Researcher: The target is a polyketide cyclase from Mycobacteriaceae.

Target sequence: MAKARRSFEGSTRSSASAPQVWDVWTDPPRWPGGIIESASIDREFGVGARITVKGKGGPATASTVTEVESPRLWTGTSSFPGLSMRFEHQIDPVPDGTILTERVIMAGPLAGVAAMFIGPRLATAFESSTARIAEIAERP

Starting binder: NDFDEDFGDLSPKIIRLVAKMMAAASRGDRKAFDRLFEEFLRDSKNSRNSDDRRFARAMAKAQADKVYEFFSQ

Folding the sequences together gives this model.
Amino acid sequence: MAKARRSFEGSTRSSASAPQVWDVWTDPPRWPGGIIESASIDREFGVGARITVKGKGGPATASTVTEVESPRLWTGTSSFPGLSMRFEHQIDPVPDGTILTERVIMAGPLAGVAAMFIGPRLATAFESSTARIAEIAERP
Amino acid sequence: NDFDEDFGDLSPKIIRLVAKMMAAASRGDRKAFDRLFEEFLRDSKNSRNSDDRRFARAMAKAQADKVYEFFSQ
């Protein structure tokens, strides 16, 4: 039988450099706009920092930064009983810019169910959120 | 931290109940969600599967409002 899809992603191409994208993507207070209503961080960005984001029409969600590989990747992790969600924020240099990818990886006994009901919406949201980050990073 | 616990082998019945709860929350049906949450807690607490029982305790600790909020994202 084919295995259930448990990861979802969205991406945007940007003319901004990897360091320009990194400075924006690791600075939650700069994110609001578009589908992001508010975003905050409880300390200086780094492993252990807790980021809270509220999208329009939804509840605030929080995650903890668990991996940082500047300026290429950082990961936020959110947990619910029986379900962990790892949110990867990946920046790939390309000719004349970068590709921004946001990806969720779901694990645990509820991962298959979450993939069914939550995953596709997250994939769509990631296209919007990466576009928002790219837009900010491209400002002079 | 109860949210970081590994519930590696939940029974299929319990997983189906959680799927129904997610579906109810996704459509904004709080009344259906509440009935399913109560059924879930009852069935999980009485399960012979120890992972089901541990999961029930974690879900009860999180409380219905928080679970509904998470599933309705």

All structures and outcomes here are computed predictions, untested by experiment.

In the first trial, is binding impaired by changing the binder's phenylalanine 70 to aspartate?

Modeller: Yes, predicted binding is impaired. Phe70, in the binder's fourth helix, rests against the target's Phe80, Leu83 and Met85, and with aspartate no reliable complex emerges. A short, charged side chain probably cannot cover that greasy patch. The starting design remains the reference, our best so far.

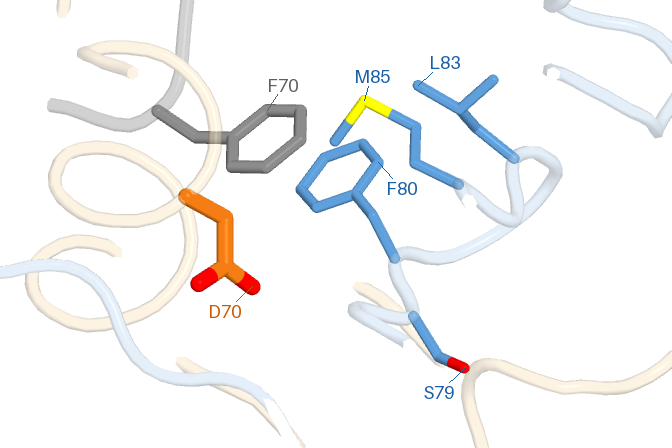
Phenylalanine 70 to aspartate near target Ser79, Phe80, Leu83 and Met85, with the old side chain gray, the new one orange and target residues blue. Here and below, any dashes link polar atoms that lie close in one sampled model; only those that persist from model to model count as bonds in the text.

Researcher: Is alanine 58 to leucine, with phenylalanine 71 to arginine, a gain, a loss or neutral?

Modeller: A predicted loss. Binder Ala58, in the third helix, meets target Pro81, and Phe71, in the fourth, meets target Phe80. The variant cannot be placed with confidence. Crowding by leucine or arginine's charge beside a hydrophobic ring could each be responsible.

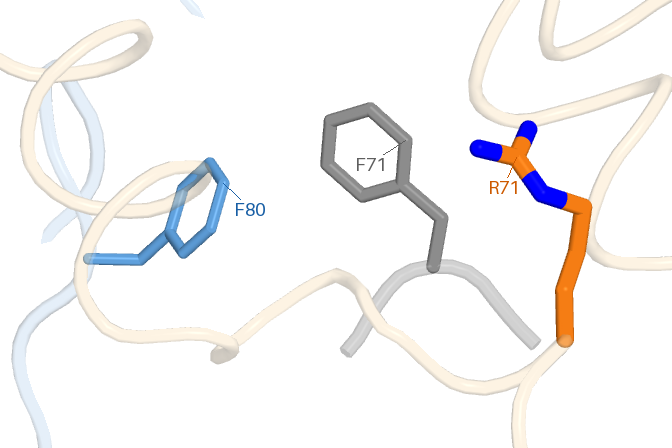
Phenylalanine 71 to arginine near target Phe80, with the variant overlaid on the earlier design's pose.

Researcher: What does leucine 10 to alanine do to binding?

Modeller: It impairs predicted binding. Leu10 reaches from a binder loop to target Pro109, and without it the binding mode becomes uncertain. Alanine may be too short to maintain that nonpolar contact or support the loop.

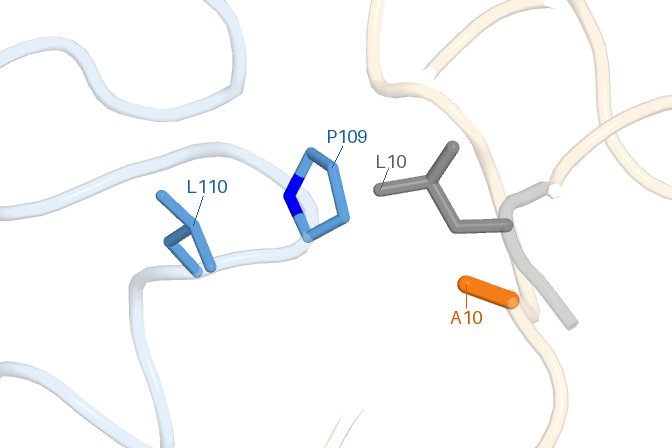
Leucine 10 to alanine near target Pro109 and Leu110.

Researcher: Give me a call on phenylalanine 7 to glutamate plus phenylalanine 71 to tryptophan: keep, cut or indifferent?

Modeller: Cut; modelled binding worsens. The binder's loop residue Phe7 covers target Pro81 and Gly82, while Phe71 lies against target Phe80. No dependable arrangement is found afterwards, so I cannot separate the added charge from the enlarged ring.

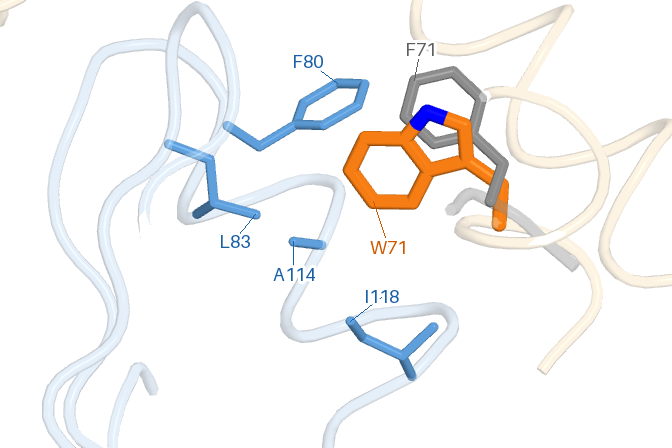
Phenylalanine 71 to tryptophan near target Phe80, Leu83, Ala114 and Ile118.

Researcher: Does serine 26 to alanine, with methionine 59 to tyrosine, undermine what the reference does well?

Modeller: No, the predictions say it builds on it, and this becomes the reference. In the binder's third helix, Met59 contacts target Phe80. Tyrosine keeps that contact, adds Pro81 and hydrogen-bonds to the proline's backbone. Position 26, in the first helix, only grazes target Phe117 and Arg121 either way.

Nearby, binder Met22 gains target Leu110 and Ile118, and Ala19 trades target Val113 for Phe117. Binder Phe55 and Phe71 let go of target Pro81 and Phe80, respectively. Tyrosine's ring and hydroxyl offer a plausible explanation, though alanine may contribute by stabilizing its helix.

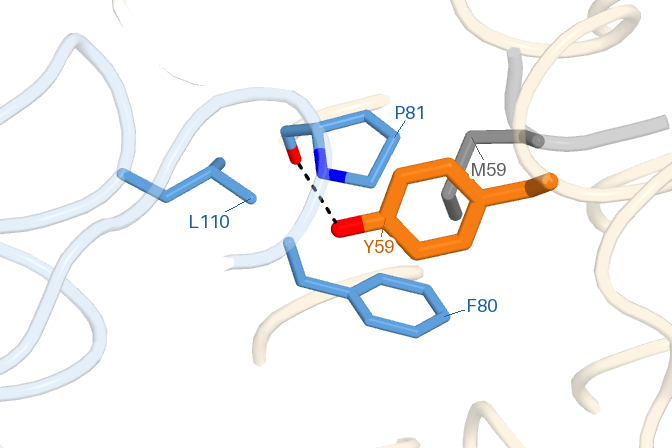
Methionine 59 to tyrosine near target Phe80, Pro81 and Leu110.

Researcher: Is binding impaired by phenylalanine 3 to asparagine?

Modeller: No, predicted binding is roughly preserved, and the reference stays. Phe3, in the binder's opening loop, touches target Phe80 and Pro81, whereas asparagine finds no lasting partner. That ring appears dispensable.

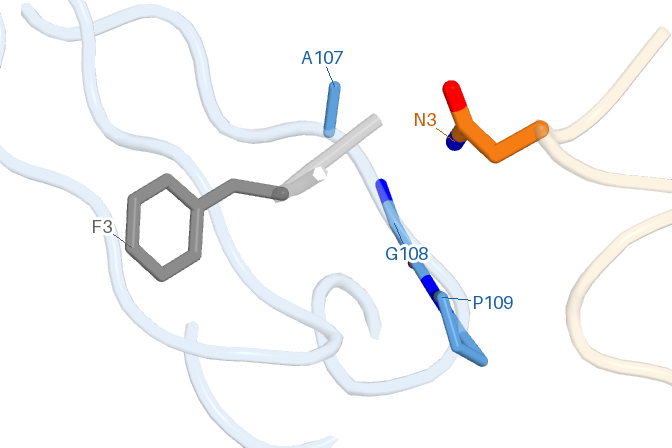
Phenylalanine 3 to asparagine with target Ala107, Gly108 and Pro109, the old binder overlaid on the new pose.

Researcher: How would you label phenylalanine 3 to tryptophan with phenylalanine 55 to tyrosine: gain, loss or neutral?

Modeller: A large predicted loss. In the reference, binder Phe3 meets target Phe80 and Pro81, and Phe55, in the third helix, meets target Leu110. Both stay aromatic, yet the complex is no longer well defined. Extra bulk or a poorly accommodated hydroxyl might explain it.

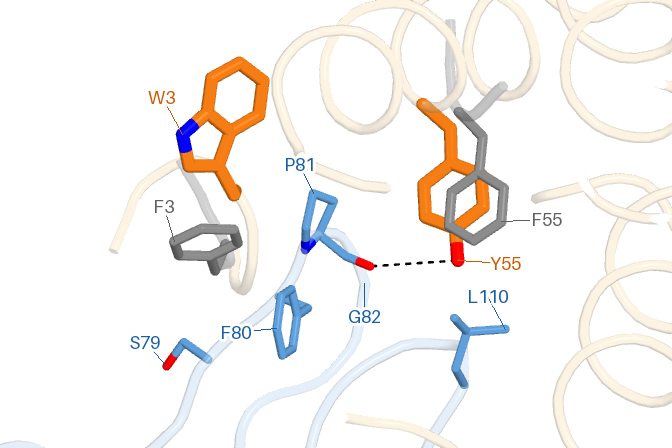
Phenylalanine 3 to tryptophan and phenylalanine 55 to tyrosine near target Ser79, Phe80, Pro81, Gly82 and Leu110.

Researcher: Explain the effect of aspartate 4 to serine with phenylalanine 70 to lysine.

Modeller: Binding is expected to weaken. Binder Phe70 now spans target Ser78, Ser79, Phe80, Leu83 and Met85. Lysine keeps Phe80 and hydrogen-bonds to Ser78 but gives up the rest. Binder Asp4 has no stable contact, and serine merely brushes target Gly108 and Pro109. Binder Met22, Lys66 and Tyr68 also lose contacts. The hydrogen bond seems a poor trade for the ring, although the changes are not tested separately.

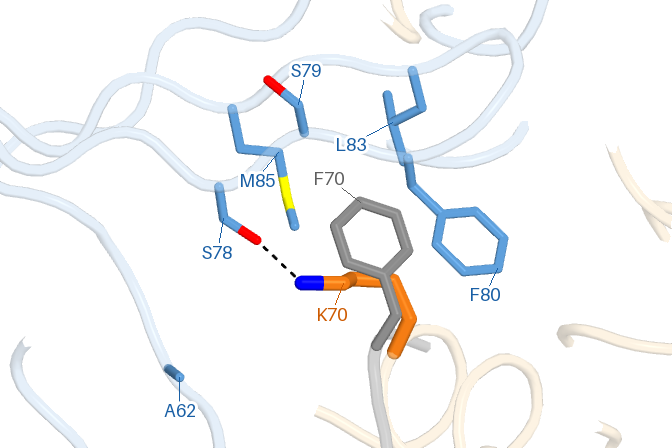
Phenylalanine 70 to lysine near target Ala62, Ser78, Ser79, Phe80, Leu83 and Met85.

Researcher: Keep, cut or indifferent on phenylalanine 3 to leucine with phenylalanine 70 to aspartate?

Modeller: Cut; predicted binding worsens greatly. The replaced rings flank target Phe80, and the variant has no trustworthy placement. Aspartate is the likelier cause, since it already hurts the starting design on its own, while position 3 tolerates asparagine.

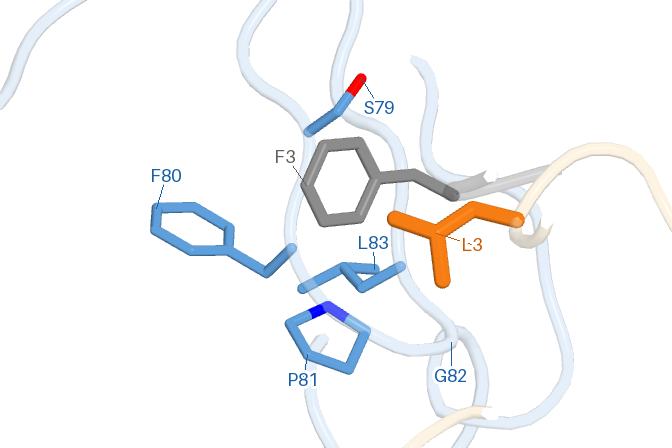
Phenylalanine 3 to leucine near target Ser79, Phe80, Pro81, Gly82 and Leu83.

Researcher: Does alanine 19 to lysine, with glutamine 73 to tyrosine, undermine the reference?

Modeller: Yes, severely, in the prediction. Lysine keeps binder Ala19's contact with target Phe117 and adds Val113, but brings charge to a nonpolar surface. The binder's terminal Gln73 lies against target Thr61 and Met85 and hydrogen-bonds to Ser78. Tyrosine abandons these for target Pro59, retaining the backbone hydrogen bond to Arg121. Binder Phe55 gains target Gly82, but Met22 loses Ile118, and binder Ala62 and Lys66 leave Phe80. Either change could be the cause.

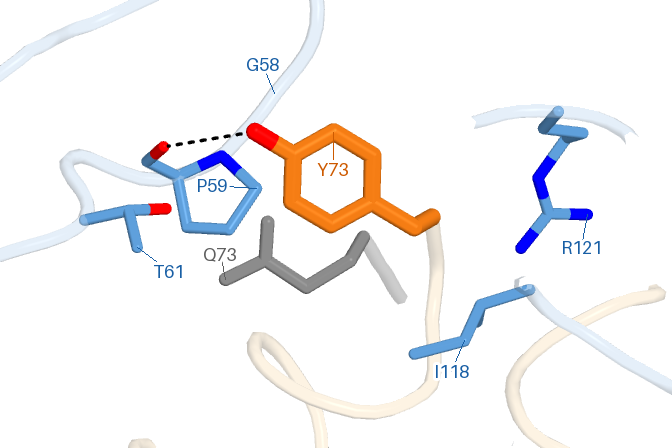
Glutamine 73 to tyrosine near target Gly58, Pro59, Thr61, Ile118 and Arg121, with the old binder overlaid on the new pose.

Researcher: Is binding impaired by glutamate 69 to methionine with phenylalanine 70 to isoleucine?

Modeller: Yes, modelled binding is impaired. In the binder's fourth helix, methionine extends position 69's reach from target Ala60 to Pro59 and Thr61 as well, but isoleucine retains only Phe80 from Phe70's patch. Binder Phe55 and Phe71 regain their earlier partners, while Met22 and Lys66 lose contacts and Gln73 loses its bond to target Ser78. I suspect position 70 needs a ring's breadth as well as hydrophobicity, though methionine may share the blame.

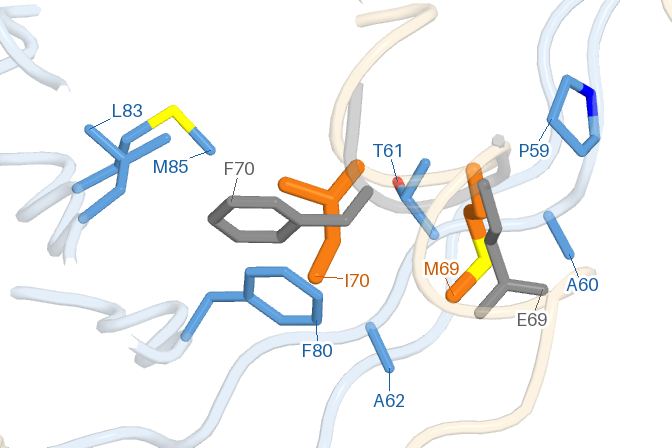
Phenylalanine 70 to isoleucine and glutamate 69 to methionine near target Pro59, Ala60, Thr61, Ala62, Phe80, Leu83 and Met85.

Researcher: Gain, loss or neutral for valine 67 to glutamate with tyrosine 68 to tryptophan?

Modeller: A large computed loss. Both sit in the binder's fourth helix. Glutamate still touches target Phe80, as valine does, but sets a charge against it. Tryptophan fails to hold Tyr68's contact with target Pro59. The binder shifts, gaining contacts with target Pro81, Pro109 and Val113 while Ala19 leaves target Phe117 and Met22 leaves Ala114 and Ile118. A poor fit in one helix seems to disturb another.

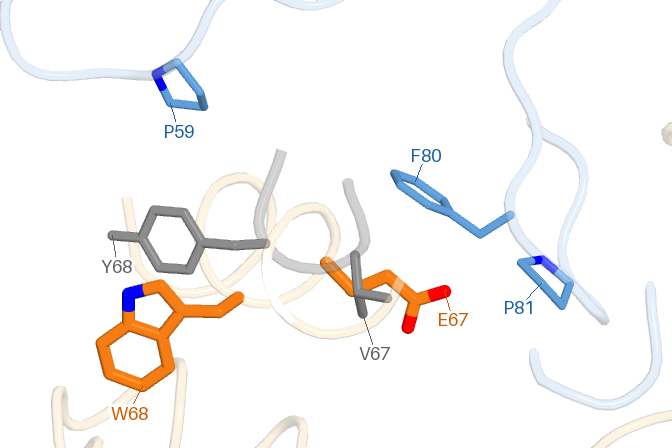
Valine 67 to glutamate and tyrosine 68 to tryptophan near target Pro59, Phe80 and Pro81.

Researcher: What does alanine 19 to serine, with tyrosine 68 to aspartate, do to binding?

Modeller: It sharply impairs predicted binding. Binder Ala19 faces target Phe117 and Tyr68 faces target Pro59, and the variant settles into no convincing complex. Both changes make a nonpolar contact more polar, so either or both may matter.

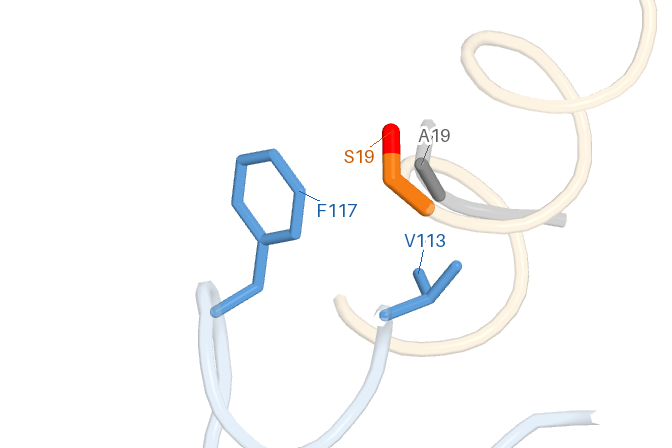
Alanine 19 to serine near target Val113 and Phe117.

Researcher: What is your call on methionine 22 to glutamine with alanine 62 to phenylalanine?

Modeller: Cut; expected binding is far worse. From the binder's first helix, Met22 nestles among target Leu110, Val113, Ala114, Phe117 and Ile118. Binder Ala62, in a loop, adjoins target Phe80. The variant's position is unresolved. Glutamine's polar amide probably suits that greasy helix face badly, and phenylalanine may not fit where alanine does.

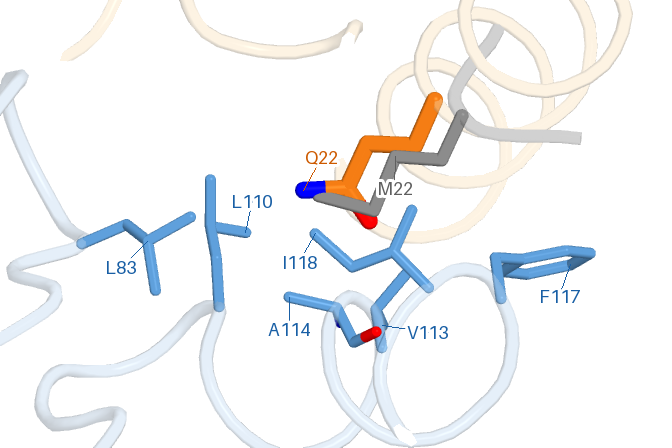
Methionine 22 to glutamine near target Leu83, Leu110, Val113, Ala114, Phe117 and Ile118.

Researcher: Does phenylalanine 55 to tyrosine, on its own, undermine the reference?

Modeller: Yes, it greatly undermines predicted binding. Binder Phe55 leans on target Leu110, and adding just a hydroxyl leaves no credible docked arrangement. The site may lack room or a hydrogen-bond partner for it. This change could also account for the earlier loss alongside Trp3.

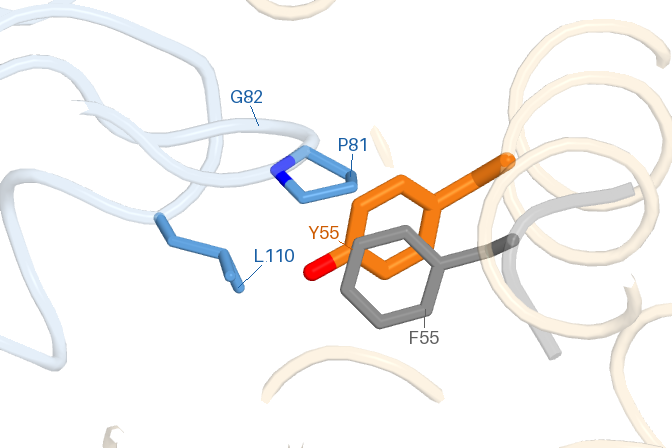
Phenylalanine 55 to tyrosine near target Pro81, Gly82 and Leu110.

Researcher: Is binding impaired by phenylalanine 3 to alanine with tyrosine 59 to leucine?

Modeller: Yes, heavily, as modelled. Alanine drops binder Phe3's contacts. Leucine still meets target Phe80 and Pro81 but cannot make Tyr59's hydrogen bond to the Pro81 backbone. Binder Met22, Tyr68 and Phe70 also lose target Leu110, Pro59 and Ser78, respectively. Since Asn3 sheds the same contacts as Ala3 harmlessly, losing tyrosine is the likelier cause, though it is not isolated.

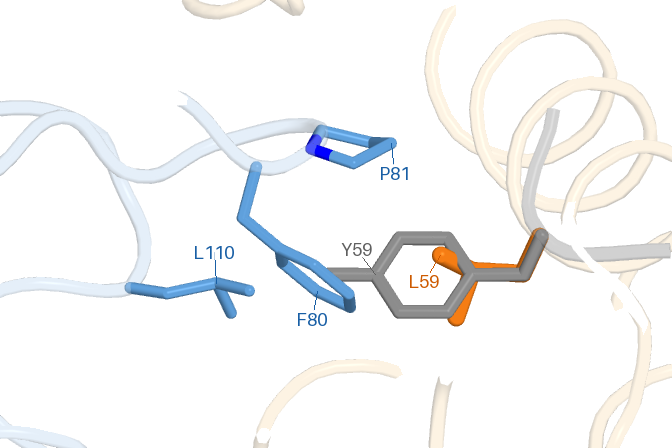
Tyrosine 59 to leucine near target Phe80, Pro81 and Leu110.

Researcher: Label arginine 30 to glutamate with glutamate 69 to glutamine: gain, loss or neutral?

Modeller: A predicted gain, and both changes enter the reference. Position 30, in the binder's second helix, has no persistent target contact either way. Binder Glu69 rests on target Ala60, while glutamine only skims Pro59, Ala60 and Thr61. Binder Phe3 and Lys66 lose target Phe80, and Met22 loses Leu110. The contacts do not explain the improvement.

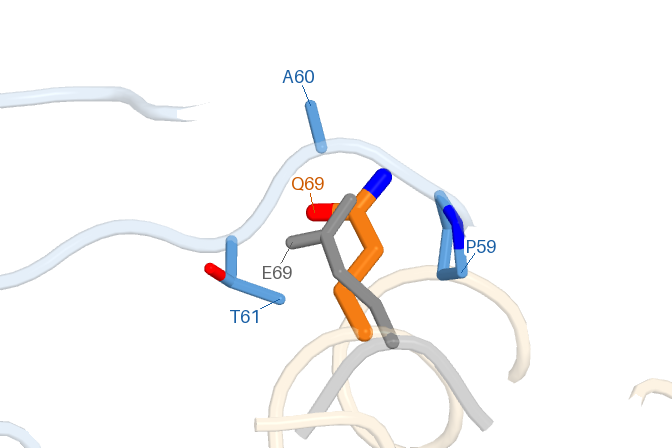
Glutamate 69 to glutamine near target Pro59, Ala60 and Thr61.

Researcher: Explain what aspartate 34 to lysine does.

Modeller: It enhances predicted binding and joins the reference. Neither side chain, in the binder's second helix, engages the target steadily, so contacts offer no explanation. Lysine might pair with the binder's new Glu30, one helical turn away, but that is conjecture.

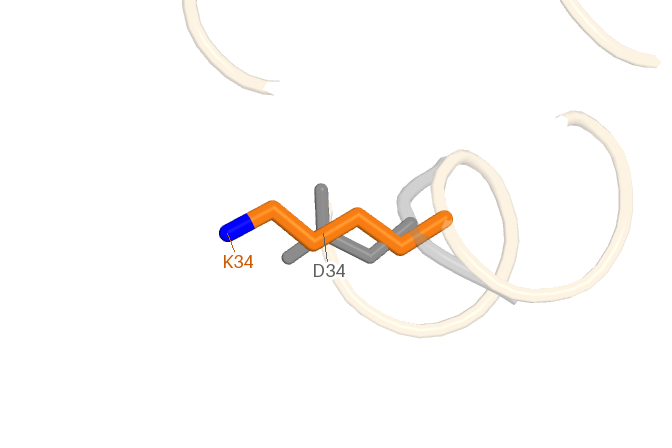
Aspartate 34 to lysine, with no target residue close enough to be drawn.

Researcher: Keep, cut or indifferent on serine 72 to proline?

Modeller: Cut; predicted binding is much worse. Ser72 ends the binder's fourth helix against target Pro59, and with proline the complex cannot be modelled reliably. Proline lacks a backbone amide hydrogen and restricts the chain, which may distort the helix end and displace Gln73.

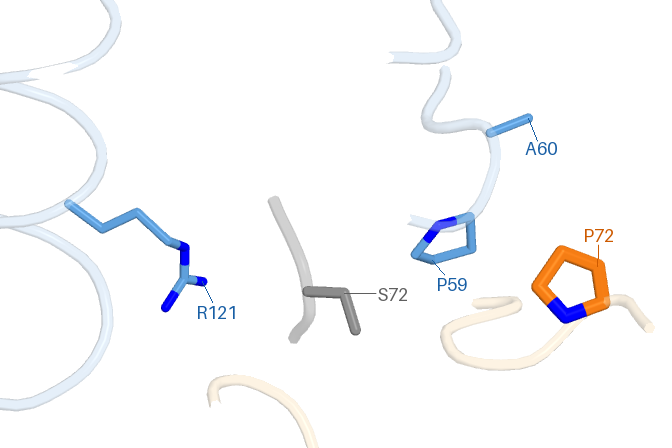
Serine 72 to proline near target Pro59, Ala60 and Arg121, with the variant overlaid on the earlier design's pose.

Researcher: Which design is best overall?

Modeller: The one combining serine 26 to alanine, arginine 30 to glutamate, aspartate 34 to lysine, methionine 59 to tyrosine and glutamate 69 to glutamine. It is predicted to bind far better than the start, with a confidently modelled interface.

Final binder: NDFDEDFGDLSPKIIRLVAKMMAAAARGDEKAFKRLFEEFLRDSKNSRNSDDRRFARAYAKAQADKVYQFFSQ

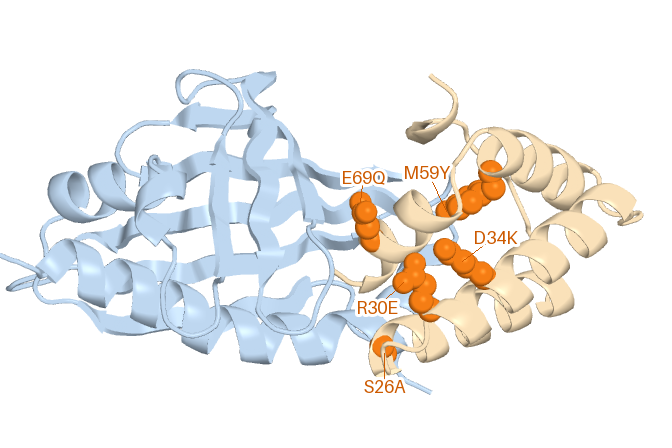
The whole final complex, with the target pale blue, the binder pale orange and side chains that differ from the start as orange spheres.

Researcher: What does this target want from a binder?

Modeller: The predictions favor close hydrophobic coverage of two areas. Around target Phe80, Pro81, Leu83 and Met85, they favor a broad ring at binder position 70 and tyrosine at 59, whose hydroxyl can reach the target backbone, supported by nonpolar Phe7, Ala58, Ala62 and Val67. Along the target helix from Leu110 to Ile118, they favor binder Met22, small nonpolar Ala19 and phenylalanine at 55. At the edge, binder Tyr68 and Ser72 meet target Pro59, and Gln73 hydrogen-bonds to target Ser78 and Arg121.

They disfavor charge or a narrower side chain at binder position 70, tyrosine at 55, proline at 72 and, in the starting design, alanine at 10. Added polarity or bulk at the other nonpolar contacts also looks risky, though that evidence comes from paired changes. Binder position 3 can do without its ring, and the result with Lys34 suggests that residues outside the interface deserve attention too.